Q: A phenylalanine sits in a loop of this site, beside strands bearing valines and methionines. The target is a UPAR/Ly6 domain-containing protein from Muroidea, possibly just one domain of it.

Its sequence is: MGLGNLPTLLQLSLCRVHALTCFKCARLNSERICEKEESCCKANPGEKCASLLVLEGGKVKFGVQRCANICFNGIVKNGNKTMKMNCCNDKSYCNSL

The 87-residue minibinder starts as: QLRVDPKKEDGYEVIAFLIENEENSDLIAIFKGGDPDKDEFTAYFFKVYENSDDSYSAKLIESGKIDKEYYEILKEAIESKGIKVIQ

Folding the sequences together gives this model.
């Protein structure tokens, strides 16, 4: 702990840009291991972290993680196929699967 | 049976998803712009609620343009053998 001439906390908050970073994986396999394009992405203003998990017959088929301009928290079913989408922006890397 | 029929625009290739209404299922509709040389897609996300009289209501939660990669992911995630085109 040092005594210094640091800028005030108010001064530090005036021009900060808060960046949201998300997991990026083009394809997670049935064991939820990333097989394609594992990285991260920096969300543009208004973007959120998204994750999708696809099940068929109750079994995980694949997943995706990405930055997204639109997403929602919900479940879409079509026959025996289920997609679960999650959407978050409360902290970086919140789109874990 | 809940059906989503977004407004059709001239030159639009409509790729929309008609889902038989199942309990605990939301809806997604995706529309491709009419220019075949451009990958312009608009997605609509709806929350579905079951009312006390066993009818269903759908509320638009969010919509916007999406890129081709996101469109292909959503299509693969929700398509069950052919996507029904709403005209």
């Amino acid at each position: 702990m040092g005594l210094g001439n640091l800028p005030t906390l108010l001064q530090l908050s005036l021009c900060r840009v808060h960046a949201l970073t998300c997991f990026k994986c083009a394809r997670l396999n049935s064991e939820r291991i990333c097989e394609k394009e594992e990285s991260c992405c920096k969300a543009n203003p208004g973007e959120k972290c998204a994750s999708l998990l696809v099940l068929e017959g109750g079994k995980v088929k694949f997943g995706v993680q990405r930055c997204a301009n639109i997403c929602f928290n919900g479940i879409v079913k079509n026959g025996n196929k289920t997609m679960k989408m999650n959407c978050c922006n409360d902290k970086s890397y919140c789109n874990s699967l | 049976q809940l059906r989503v029929d977004p407004k059709k625009e001239d030159g639009y290739e409509v790729i929309a998803f008609l889902i038989e209404n199942e309990e605990n299922s939301d809806l997604i509709a995706i529309f491709k712009g009419g220019d075949p040389d451009k990958d312009e897609f608009t997605a609509y996300f709806f929350k579905v609620y079951e009312n006390s009289d066993d009818s269903y209501s759908a509320k638009l939660i969010e919509s916007g343009k999406i890129d081709k990669e996101y469109y292909e992911i959503l299509k693969e995630a929700i398509e069950s053998k052919g996507i029904k085109v709403i005209q």

How do the two meet?

A: All structures and binding effects here are computed predictions, not measurements. The binder's strands lie against the target loop holding I70 and F72, while its helix runs across target R66, V64, F62 and M83. Each design is compared with the baseline, the best design so far.

Q: What does Y70L do in the binder's helix?

A: It is predicted to be neutral, so the baseline stays. Tyrosine rests against target R66 and A68 and hydrogen-bonds to the backbone of target I70. Leucine keeps only the R66 contact, a loss this design appears to tolerate.

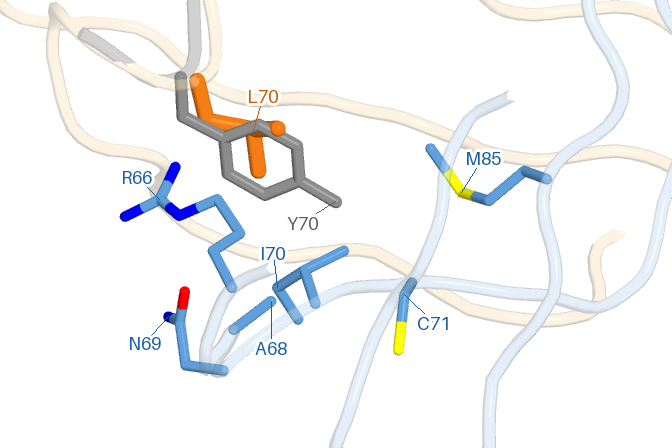
Y70L near target R66, A68 and I70, with the old side chain gray, the new one orange and target residues blue. These views use one predicted model apiece and draw its polar contacts as dashes; the description keeps to bonds found in a majority of the models.

Q: How about S25E in the second strand, D67E in a loop and A77T in the helix?

A: The design ranks far lower, with no reliable placement on the target. In the baseline, binder S25 hydrogen-bonds to the backbone of target K77, D67 pairs with target R66, and A77 touches target M83. Larger side chains may fit poorly, but no single mutation can be blamed.

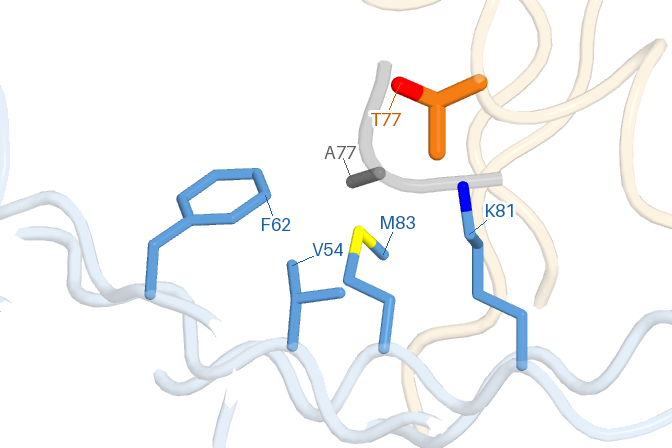
A77T overlaid on the baseline pose, near target V54, F62 and M83.

Q: And E23R in a loop, S63D in the fourth strand, and Y70R?

A: The predicted effect is strongly negative, and the binding geometry is uncertain. Binder E23 and S63 originally only graze the target. Arginine at 70 might be repelled by target R66, though that change is not isolated.

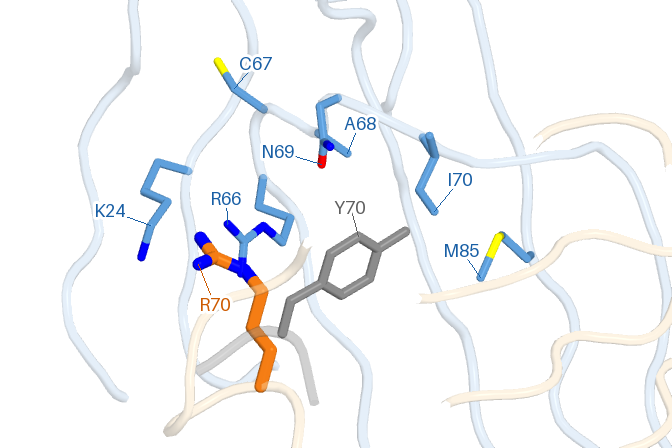
Y70R overlaid on the baseline pose, near target K24, R66 and I70.

Q: What follows from I19V in the first strand, D67L, and L74F in the helix?

A: Together they are predicted to be strongly deleterious. Binder I19 and L74 start with marginal contacts, and leucine at 67 cannot keep the salt bridge to target R66. Without a trustworthy model of the complex, the cause stays open.

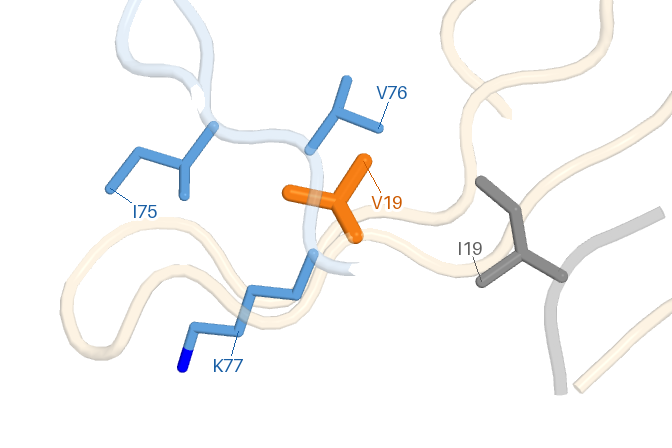
I19V overlaid on the baseline pose, near target I75, V76 and K77.

Q: What about K81L in the binder's helix?

A: It ranks higher and becomes the baseline. The lysine has no lasting contact, whereas leucine nestles against target V76, K81, T82 and M83, and its backbone hydrogen-bonds to target N78. A nonpolar side chain probably suits this valine and methionine patch, outweighing the backbone hydrogen bonds lost by binder E76, I78 and E79.

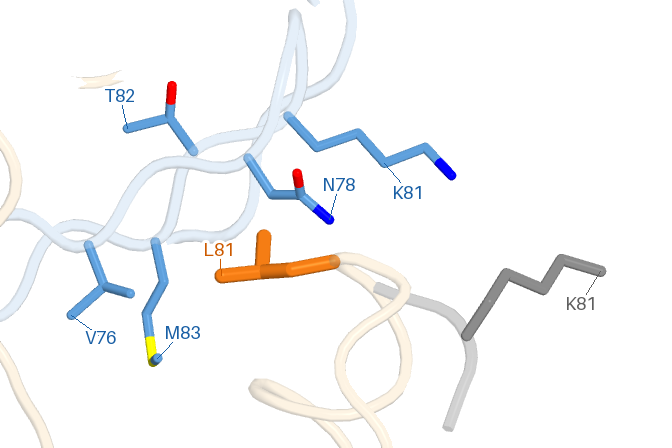
K81L near target V76, N78, K81, T82 and M83, with the old binder overlaid on the new pose.

Q: How does F45L fare in the third strand?

A: Its predicted effect is negative. Phenylalanine spans target I70, C71, F72 and M85, while leucine only brushes C71 and F72, suggesting it is too small here. Binder F17 and I19 pick up target F72, but binder S25 and D26 lose hydrogen bonds.

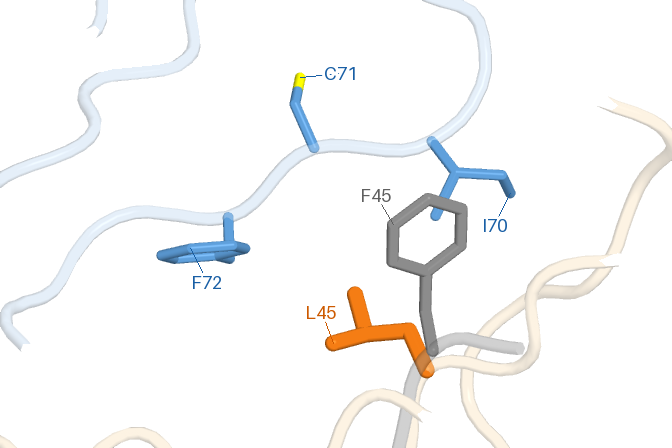
F45L near target I70, C71 and F72, with the old binder overlaid on the new pose.

Q: And L74F alone?

A: It ranks far lower. Leucine scarcely reaches target M85, while the ring contacts both M85 and F72. Meanwhile, binder S25 and D26 lose hydrogen bonds to target K77 and I75. The ring may fit awkwardly among its present neighbours, despite its added contacts.

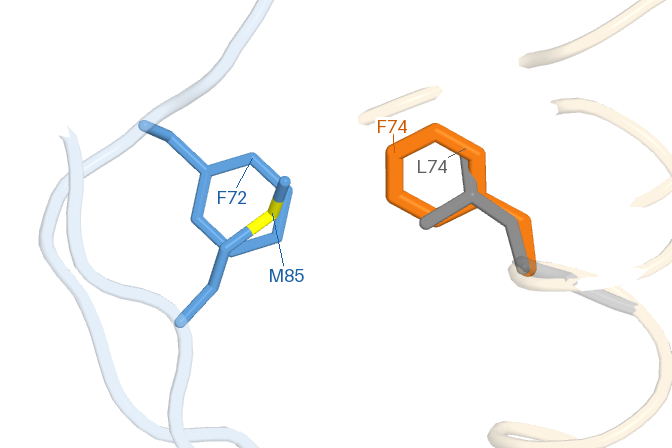
L74F beside target F72 and M85.

Q: What happens with K7E in a loop, F45L and L81F?

A: The combination is predicted to be strongly deleterious, and the binder shifts. Position 7 has no stable contact either way. Binder L45 retains only target F72, while binder F81 adds target K77 to its partners but loses the backbone hydrogen bond to target N78. F45L is already unfavorable alone, so the share due to L81F is unclear.

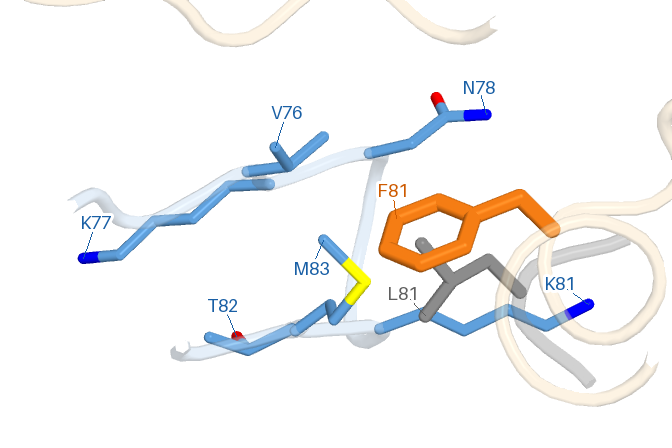
L81F among target V76, K77, N78 and M83.

Q: What of I28L in the second strand, G64A in the fourth, and L74F?

A: The predicted effect is positive, and all three join K81L in the baseline. Binder I28 contacts target F72, V76 and M83, whereas L28 only skims F72. The new methyl of binder A64 meets target I70, and binder F74 reaches target L52, F72 and M85.

Since L74F alone ranks far lower, its companions plausibly help accommodate the ring. Binder F17 and I19 now engage target F72. The hydrogen bonds from binder S25 and D26 are lost here too, so their loss alone cannot explain the earlier setbacks.

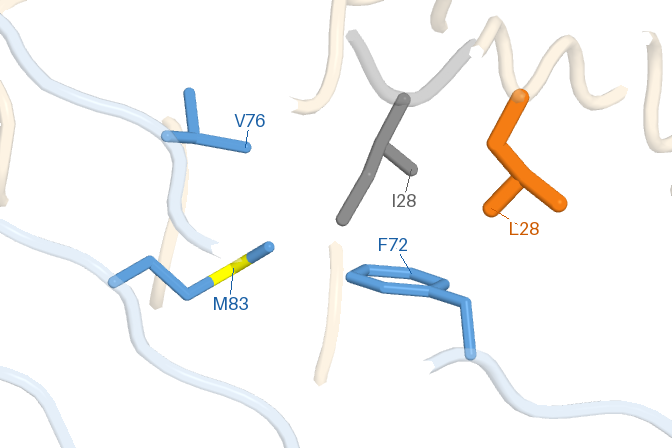
I28L near target F72, V76 and M83.

Q: What does Y70L do on this baseline?

A: Here it ranks lower. Leucine keeps target R66 and A68 but gives up both the packing and the hydrogen bond with target I70. The rearranged interface may depend more on tyrosine than the starting one does.

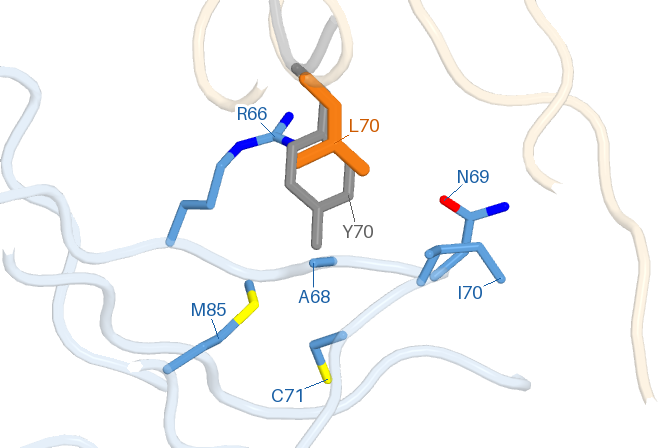
Y70L beside target R66, A68 and I70.

Q: And Y70L with K47R in the third strand and I83F in a loop?

A: That design ranks far lower. Binder position 70 again loses target I70. Position 47 has no consistent partner before or after, and either residue at 83 touches target N78. The contacts do not explain the larger drop.

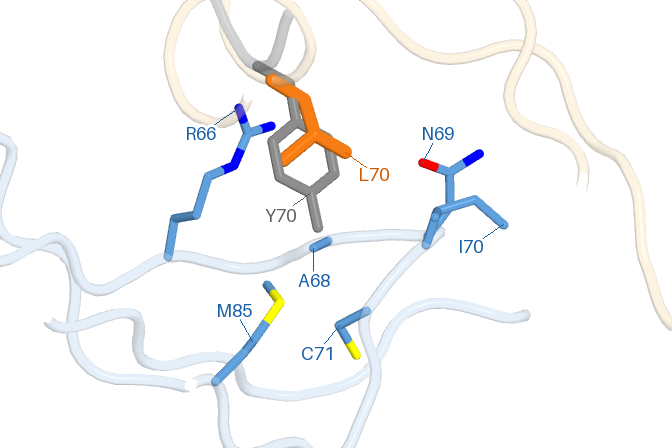
Y70L with target R66, A68, I70 and M85.

Q: How does L18P fare in the first strand?

A: It ranks about the same and is not kept. Both residues make only glancing contact with target I75 and V76. Proline often disrupts strands, but no clear penalty appears here.

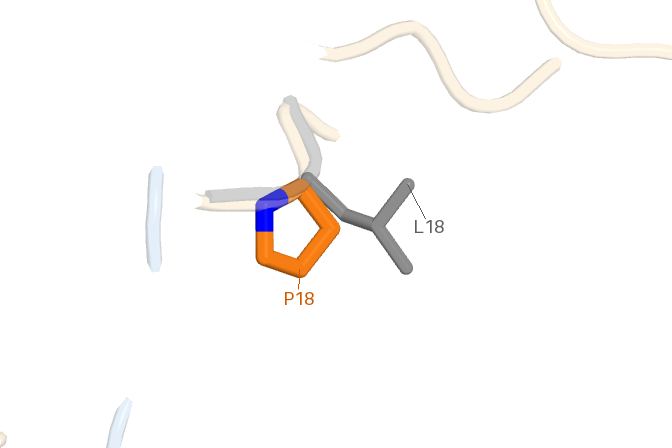
L18P, with no target residue near enough to draw.

Q: What about I83F by itself?

A: The predicted effect is neutral, leaving the baseline unchanged. The ring lies against target N78 just as isoleucine does. The extra drop in the earlier triple therefore probably involves K47R or the combination.

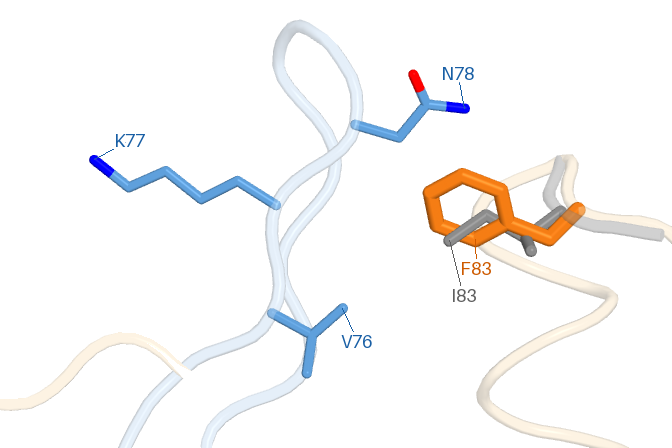
I83F near target V76, K77 and N78.

Q: And D26L in the second strand?

A: It is predicted to be deleterious. On this baseline, neither aspartate nor leucine holds a contact with the target. Binder F45 and F74 even gain contacts, so the interface offers no clear explanation.

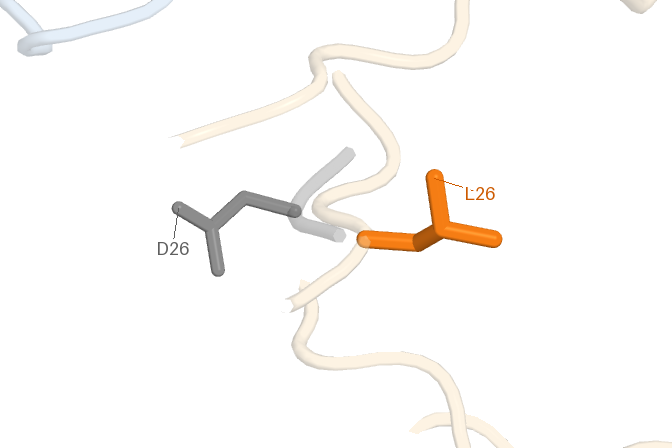
D26L, with no target residue within drawing range.

Q: What does G34I do in its loop?

A: The design ranks lower. Neither residue steadily engages the target. The loop may need glycine's backbone freedom, though the contacts cannot show that.

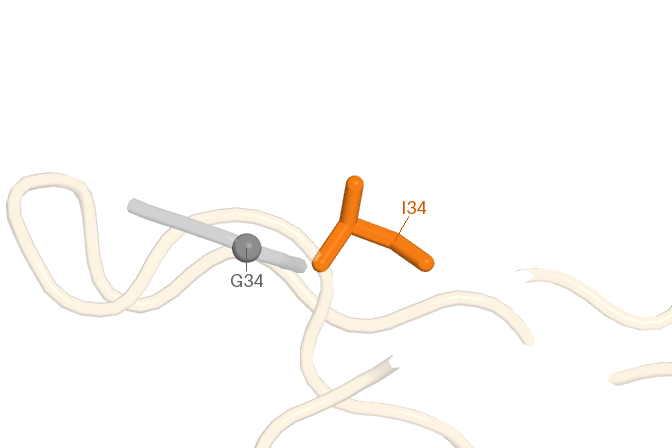
G34I, with the old binder overlaid on the new pose and no target residue close by.

Q: How about N51Y in the third strand, with E62K and K65I in the fourth?

A: Their predicted effect is strongly negative. Binder position 51 stays unengaged, and 65 keeps its backbone hydrogen bond to target N69. Binder K62 still touches target I70 and adds a hydrogen bond to the backbone of target C71. None of this accounts for the decline.

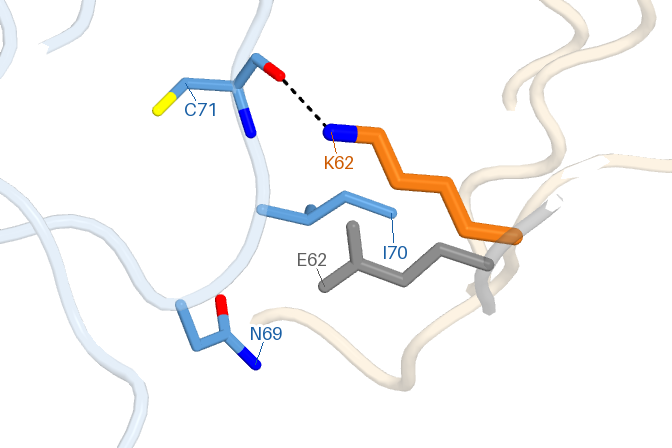
E62K near target N69, I70 and C71.

Q: And E62K and K65I with Y70L?

A: This set is predicted to be deleterious. Binder positions 62 and 65 keep their contacts, while L70 loses its hold on target I70. The result resembles Y70L alone on this baseline, so that mutation may be enough to explain it.

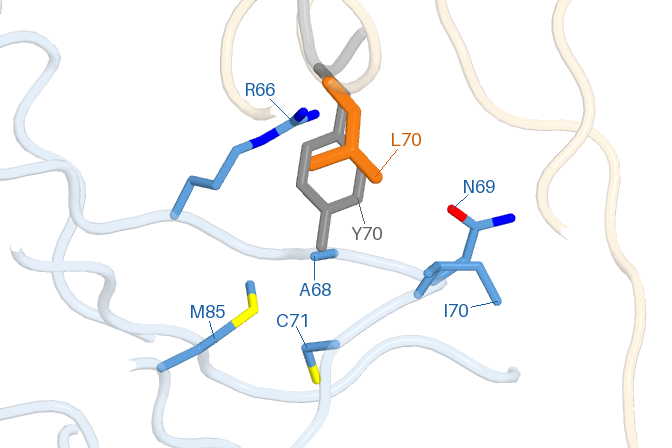
Y70L near target R66, A68, N69 and I70.

Q: Which design is best overall?

A: The one carrying I28L, G64A, L74F and K81L, which ranks far higher than the start and has a confidently predicted interface.

Its sequence is: QLRVDPKKEDGYEVIAFLIENEENSDLLAIFKGGDPDKDEFTAYFFKVYENSDDSYSAKLIESAKIDKEYYEIFKEAIESLGIKVIQ

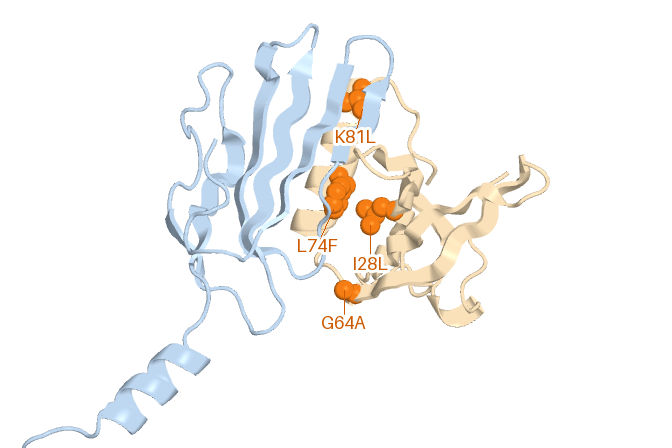
The final complex, with the target pale blue, the binder pale orange and side chains changed from the start as orange spheres.

Q: What does this target want from a binder?

A: The predictions favor nonpolar cover for target F72, I70 and the patch around V76 and M83. Leucine at binder 81 is the clearest single gain. Binder F17, I19, F45 and F74 surround target F72, with phenylalanine preferred to leucine at 45, and F74 favored only alongside L28 and A64.

At binder 70, the best design prefers tyrosine, which supplies both packing and a hydrogen bond. Binder D67, E69 and E76 form modelled salt bridges with target R66, K24 and R27, respectively, though none is tested alone.

The predictions argue against adding bulk at binder 74 without adjusting other positions, and against swapping binder D26 or G34 for the hydrophobic residues tried. More contacts alone do not ensure a higher rank, and a mutation's effect can change with the baseline.